Researcher: The target is an SH2 domain-containing protein from Gnathostomata, the jawed vertebrates.
Target sequence: SPIASALPLCGTKELVLTWFVETQASLILHDGRFPTWFHGFISRQEAEDQLRDKTLGNFLIRLSEKAFGYILSYK
Starting binder, a 72-residue minibinder: MDFGEKDIPFPFYKNKENEKKAAIKIFKAIEEALEKILEEAKKNGLDTEQVKEAIEFFKRMKKAYEEELENE

A model of the two together, with the target as the first chain:
Amino acid sequence: SPIASALPLCGTKELVLTWFVETQASLILHDGRFPTWFHGFISRQEAEDQLRDKTLGNFLIRLSEKAFGYILSYK
Amino acid sequence: MDFGEKDIPFPFYKNKENEKKAAIKIFKAIEEALEKILEEAKKNGLDTEQVKEAIEFFKRMKKAYEEELENE
């Protein structure tokens, strides 16, 4: 049906999620849980907020909504 | 006071061998960045276990891709 094909296509975030699930997640998961330093999809602002009151040497790993890959956020 | 970020894009290639080679370089870059963070954590007296765990994880991902190239 043309109507079904006119629905919004997958966005870039959805493509990144698919890539992550299909190629990366099984390598990152431990006992069905992500490591505490892996935050998945959080924004730059959320990452900055979480690190605001931390000292140098604190970090997290997050996913980009715009490209396949990782973002290392740190103090 | 400062907040820093390092974008580490994961390339896509049609040639799977080249994709694996690029992934290996990316995981090595992540390791190197995390080792600098490890040094900062040590300087500031932080518990280093989480950063060491992250370093070990990316080393194992890199090794997994290296082994796949060897079994081509």
Every structure and binding effect we discuss is computed, and none has been measured at the bench. Take P11→N first, on the binder's first strand. Better, worse or tie?

Modeller: A predicted tie, so the starting design remains the best design so far. P11 has no steady contact with the target, and neither does N11. With nothing touching the target before or after, a neutral result is unsurprising.

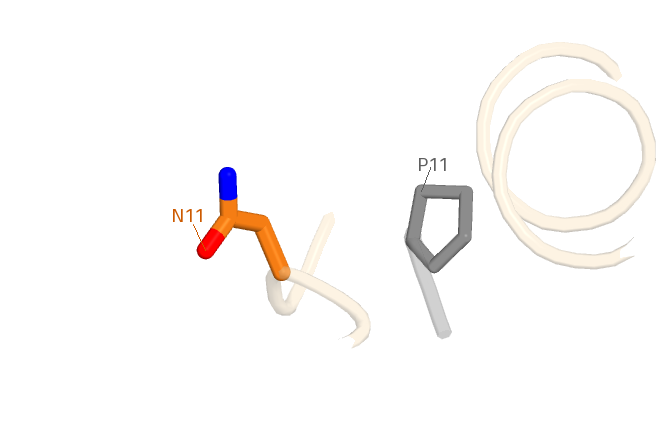
P11→N on the binder, old side chain in gray and new one in orange, with no target residue (blue) close enough to be drawn. Here and below, any dashes link polar atoms that lie close in one sampled model; the description keeps to bonds found in a majority of the models.

Researcher: Now V51→K, in the binder's second helix. Would it disrupt binding?

Modeller: Yes, binding is predicted to be worse, and V51 stays. V51 rests against F59, an aromatic residue on a target strand. K51 still touches F59, reaches G57 and hydrogen-bonds to G57's backbone, while F10 of the binder gains contact with the target's Q24. The extra contacts don't rescue it, perhaps because a charged side chain suits the greasy surface of F59 poorly.

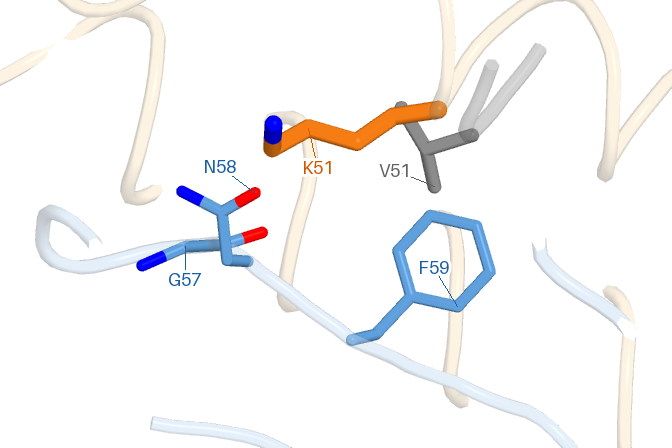
V51→K beside target residues G57, N58 and F59.

Researcher: One turn earlier in that helix is Q50. Is the Q50→M mutant a stronger binder?

Modeller: No, it is predicted to bind about as well, and Q50 is kept. Q50 hydrogen-bonds to T36 in a target loop. M50 can't keep that bond, but it lies against W37 and F59 instead. The likely reading is a fair trade: one polar contact lost, some hydrophobic contact gained.

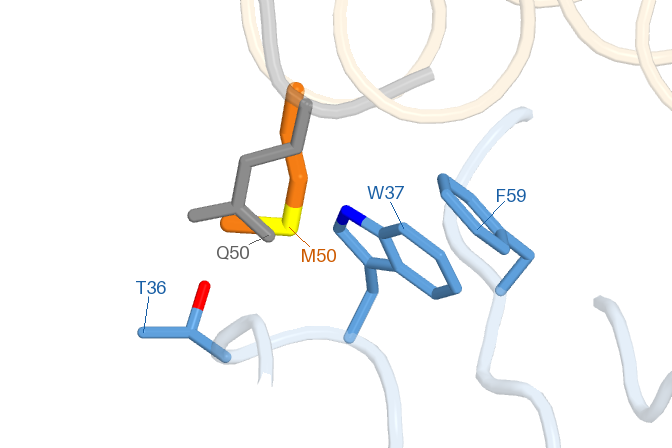
Q50→M near target residues T36, W37 and F59.

Researcher: Next, a triple mutant: D2→N in the N-terminal loop, with A33→T and I37→A in the first helix. What happens to predicted affinity?

Modeller: It falls a long way, and none of the three mutations is carried forward. In the best design so far, I37 nestles among G57, F59, L72 and Y74 of the target, while D2 only grazes Y74 and K75 and A33 only grazes L72. The mutant gives no reliable binding arrangement, so there are no new contacts to read. Shrinking I37 to alanine removes the most hydrophobic surface and is a reasonable suspect, but the three changes can't be separated.

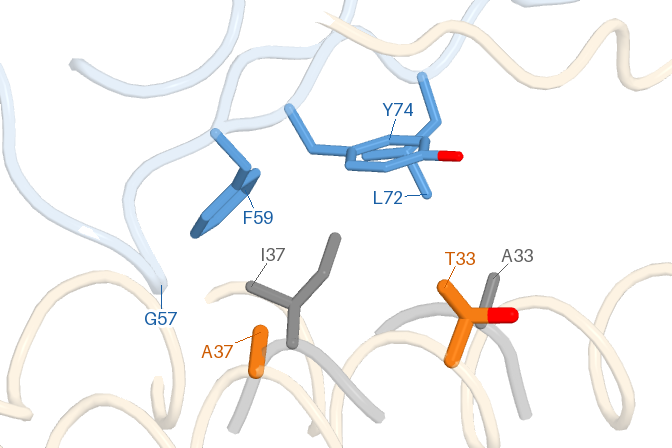
I37→A and A33→T, with target residues G57, F59, L72 and Y74.

Researcher: E53 is also in the second helix. How would E53→I change the interaction with the target?

Modeller: It likely wouldn't change it; the prediction is a tie, and E53 stays. E53 hydrogen-bonds to the target's W37, whereas I53 makes hydrophobic contact with the same residue. Elsewhere, the binder's E40 picks up L56 and Q50 picks up W37. W37 seems able to accept either a polar or a greasy partner here.

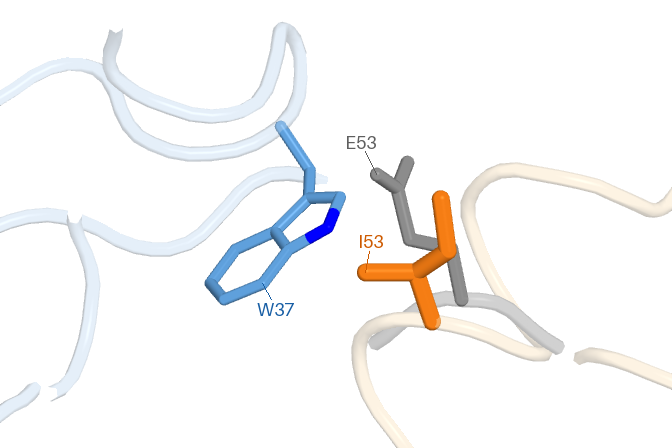
E53→I facing target residue W37.

Researcher: Another triple: D2→A and E5→D in the N-terminal loop, plus A54→N in the second helix. Better, worse or tie?

Modeller: Far worse, by prediction, so the best design so far is unchanged. E5 forms salt bridges with the target's R44 and R62, hydrogen-bonds to S73 and touches I71. A54 fits against W37 and F59. Again the model settles on no trustworthy arrangement, so the new contacts are unknown. Aspartate keeps the charge of E5 but is shorter, and asparagine puts a polar group beside two aromatics; either could hurt, and the trial can't say which does.

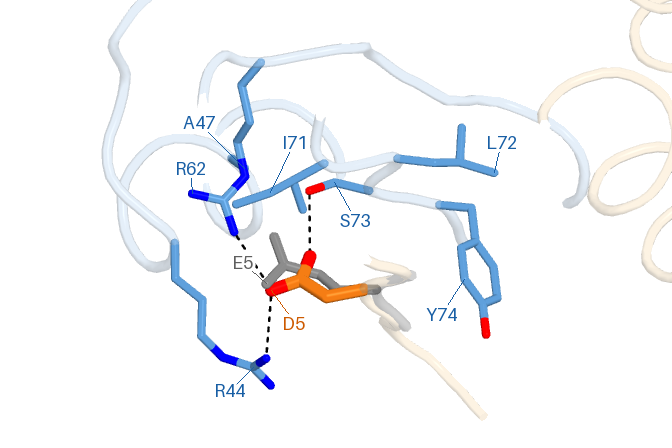
E5→D among target residues R44, A47, R62, I71, L72, S73 and Y74.

Researcher: Back to position 51, this time V51→I. Would that disrupt binding?

Modeller: No, binding looks undisturbed in the prediction, and V51 is retained. I51 rests on F59 just as V51 does. Both are hydrophobic and similar in shape, so the match is likely preserved, in contrast to the charged lysine tried here earlier.

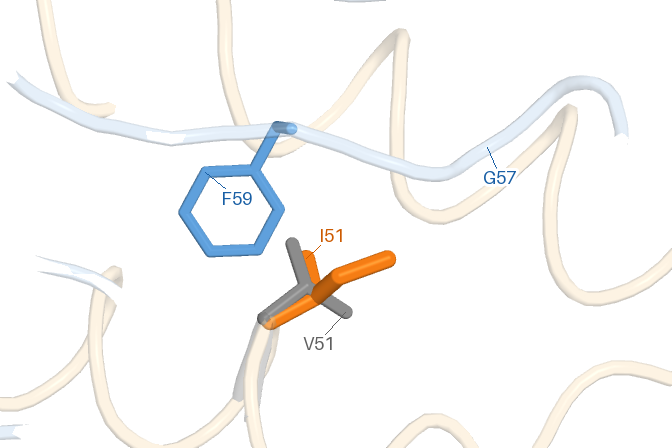
V51→I beside target residues G57 and F59.

Researcher: On the first strand, consider I8→L. Is this mutant a stronger binder?

Modeller: Yes, far stronger by prediction, and it becomes the best design so far. The contact at position 8 itself looks the same: the backbone of I8, and then of L8, hydrogen-bonds with the target's Y70. The visible gains are elsewhere, with E40 now touching L56 and G57, and Y65 hydrogen-bonding to Q24. Those contacts don't obviously account for so large an effect.

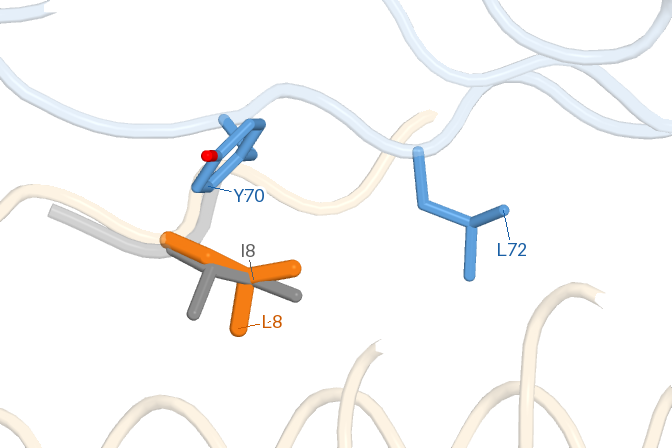
I8→L on the binder strand, near target residues Y70 and L72.

Researcher: With L8 in place, try I37→N alone. What happens to predicted affinity?

Modeller: It falls, and I37 stays. N37 hydrogen-bonds to the backbone of G57 and still touches that residue, but it gives up F59, L72 and Y74. N44 and L46 of the binder both gain contact with T55, which doesn't make up the difference. A polar side chain is probably a poor substitute in this hydrophobic spot.

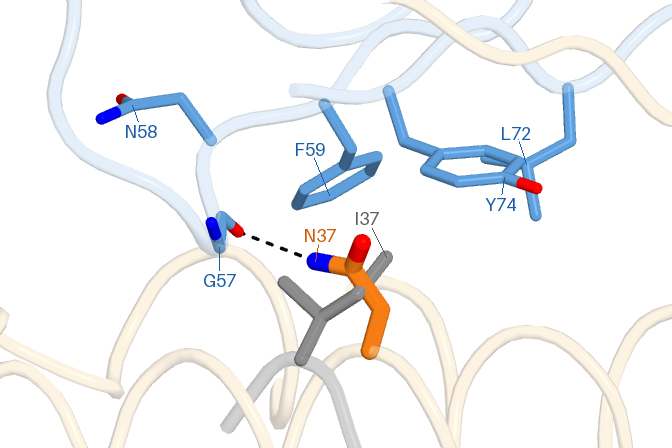
I37→N with target residues G57, N58, F59, L72 and Y74.

Researcher: Now L34→F and I37→V in the first helix, together with R60→F in the second. How would they change the interaction?

Modeller: They are predicted to weaken it greatly, so all three are dropped. L34 sits against F59 and L72, I37 covers its usual four residues, and R60 has only a marginal contact with L27. No dependable arrangement emerges for the mutant, so the contacts can't explain the loss. Both helix-one changes alter the size of a buried-looking hydrophobic side chain, but blame can't be assigned.

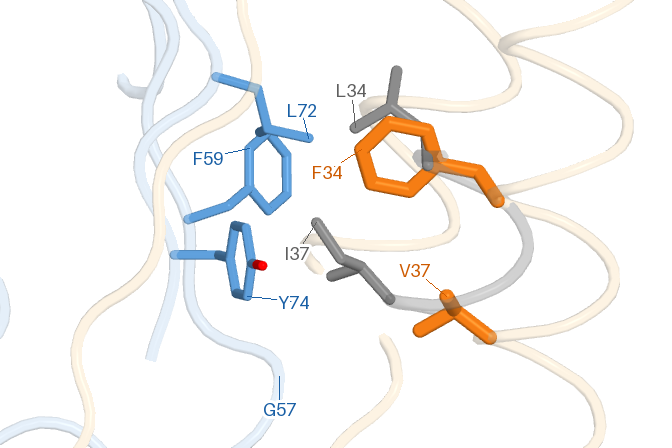
I37→V and L34→F, with target residues G57, F59, L72 and Y74.

Researcher: K6 is on the first strand. Tag K6→H: better, worse or tie?

Modeller: A predicted tie, and K6 remains. The backbone hydrogen bond with L72 survives the mutation, as one made by the backbone can. H6 adds side-chain contact with L72 and Y74, while E5 loses some of its contact with R44. The gain and the loss may roughly cancel.

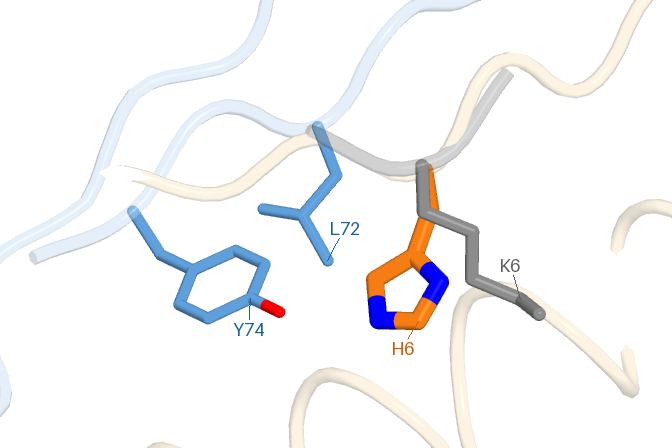
K6→H near target residues L72 and Y74.

Researcher: Next is E5→K in the loop, combined with L34→V and E40→D in the first helix. Would this disrupt binding?

Modeller: Yes, badly, according to the prediction, and the best design so far stands. E5's salt bridges to R44 and R62 disappear, and K5 places a positive charge near the positive R44, though it does hydrogen-bond to R44's backbone. V34 keeps L72 but loses F59; D40 keeps L56 but loses G57. The whole binder also shifts, costing F3 its contacts with A47 and S73, and L8 its backbone bond with Y70. Like charges repelling is a plausible contributor, but not an isolated one.

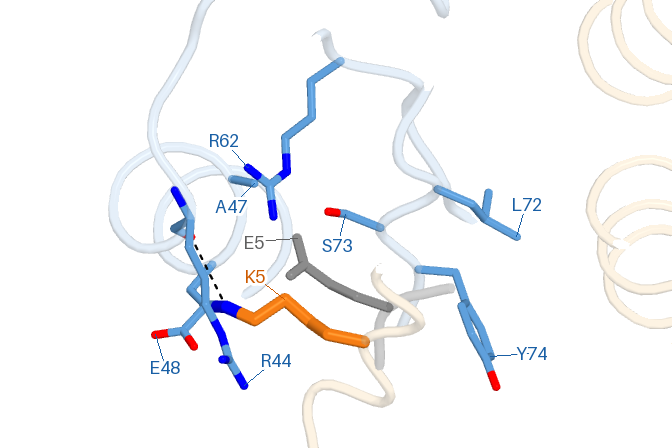
E5→K with target residues R44, A47, E48, R62, L72, S73 and Y74.

Researcher: Then F3→P, also in the N-terminal loop. Is it a stronger binder?

Modeller: No, it is predicted to bind about as well, and F3 is kept. F3 touches R44, A47, E48, L51 and S73; the smaller P3 reaches only E48 and L51. E5 loses its contacts with S73, and L8 its backbone bond with Y70. In return, M1 meets L56, K6 meets L72 and D7 meets I71. Those new contacts may offset the losses.

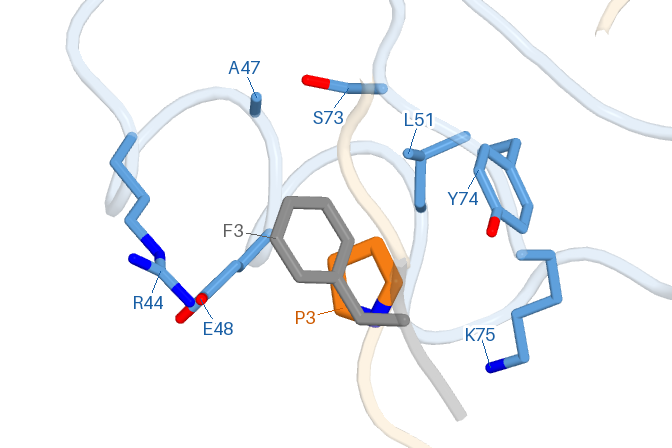
F3→P with target residues R44, A47, E48, L51, S73, Y74 and K75.

Researcher: Return to position 50, with Q50→D. What happens to predicted affinity?

Modeller: It rises, and D50 joins L8 in the best design so far. D50 keeps the hydrogen bond to T36 and also touches W37 and F59, though L34 loses its contact with L72. The earlier methionine gained the same two aromatics but lost T36. Having both kinds of contact at once is the likely advantage.

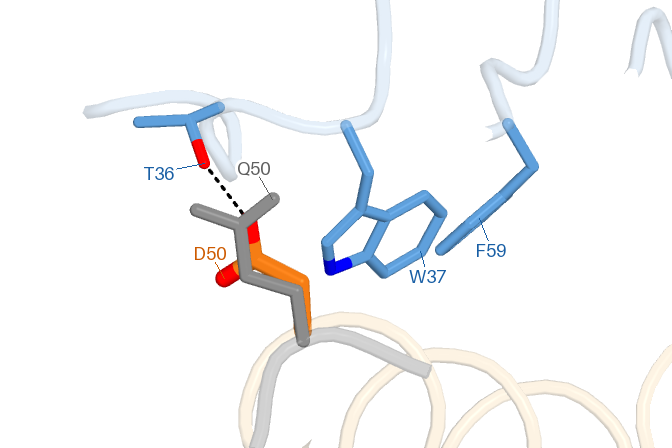
Q50→D near target residues T36, W37 and F59.

Researcher: And A54→L by itself, in the same helix? How would it change the interaction?

Modeller: It is predicted to weaken it severely, so A54 stays. A54 sits against W37 and F59. The leucine mutant yields no arrangement worth trusting, so its contacts are unknown. The simplest guess is that the larger side chain doesn't fit where alanine does.

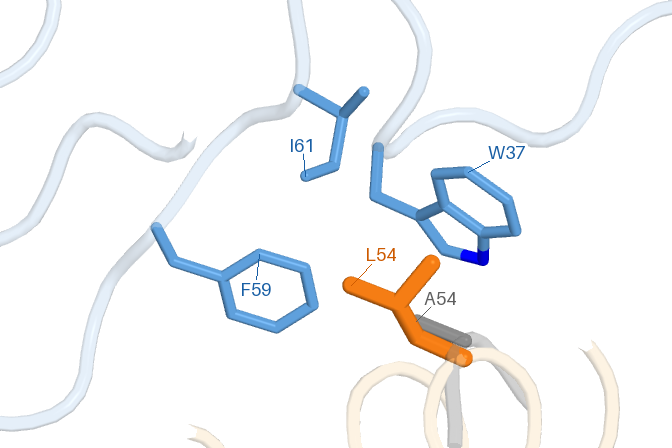
A54→L with target residues W37, F59 and I61.

Researcher: Consider three loop mutations together: D2→N, E5→M and F12→L. Better, worse or tie?

Modeller: Better, by prediction, and all three are carried forward. N2 loses D2's contact with K75. M5 gives up E5's salt bridges and takes a hydrophobic place against R44, A47, E48, L51 and S73, largely displacing F3. D7 now forms a salt bridge with R44, so negative charge still meets that arginine. L12 keeps F68, adds W19 and G69, and gains a backbone bond with F68. K6 also bonds through its backbone with Y74. The gain belongs to the set, not to any one mutation.

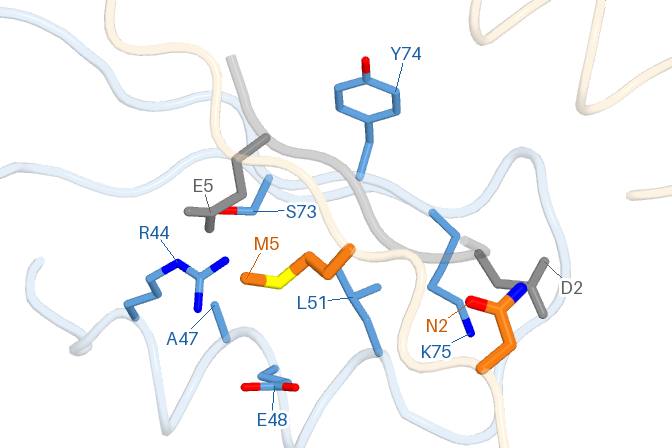
E5→M and D2→N, the old binder laid onto the new pose, with target residues R44, A47, E48, L51, S73, Y74 and K75.

Researcher: Which design finishes as the overall best?

Modeller: That last mutant, predicted to be far better than the start. It carries D2→N, E5→M, I8→L, F12→L and Q50→D.
Final binder: MNFGMKDLPFPLYKNKENEKKAAIKIFKAIEEALEKILEEAKKNGLDTEDVKEAIEFFKRMKKAYEEELENE

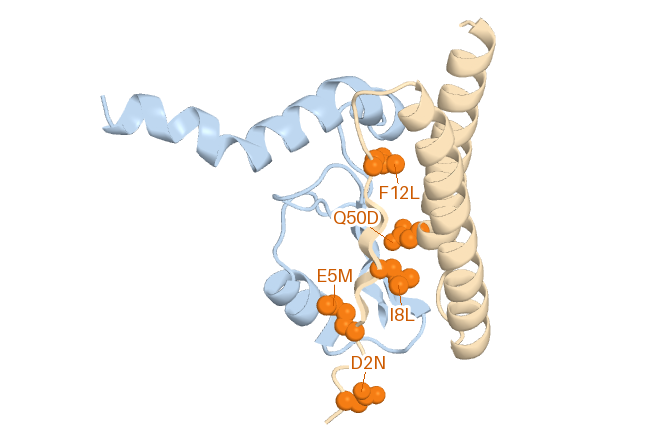
The whole final complex, target in pale blue and binder in pale orange, with the side chains that differ from the start as orange spheres.

Researcher: So what does this target want from a binder?

Modeller: The predictions favor a hydrophobic face on the two helices. Position 37 should stay isoleucine, set against G57, F59, L72 and Y74: asparagine alone weakens it, and alanine and valine appear only in failed combinations. Position 51 wants a plain hydrophobic such as valine or isoleucine, not lysine. Position 54 wants something small, since leucine fails alone; asparagine fails too, but only in company. Position 50 does best with aspartate, which reaches T36 as well as W37 and F59.

On the strand, backbone pairing with the target's own strand carries much of the contact, and leucine at position 8 is strongly favored for reasons the contacts leave open. Near R44 and R62, a negative charge looks useful, but it needn't sit at position 5: methionine works there once D7 bridges to both arginines. Lysine at 5 is best avoided, though it was only seen alongside other mutations. Positions 3, 6, 11 and 53 tolerate the single changes tried, so they look like the safer places to vary.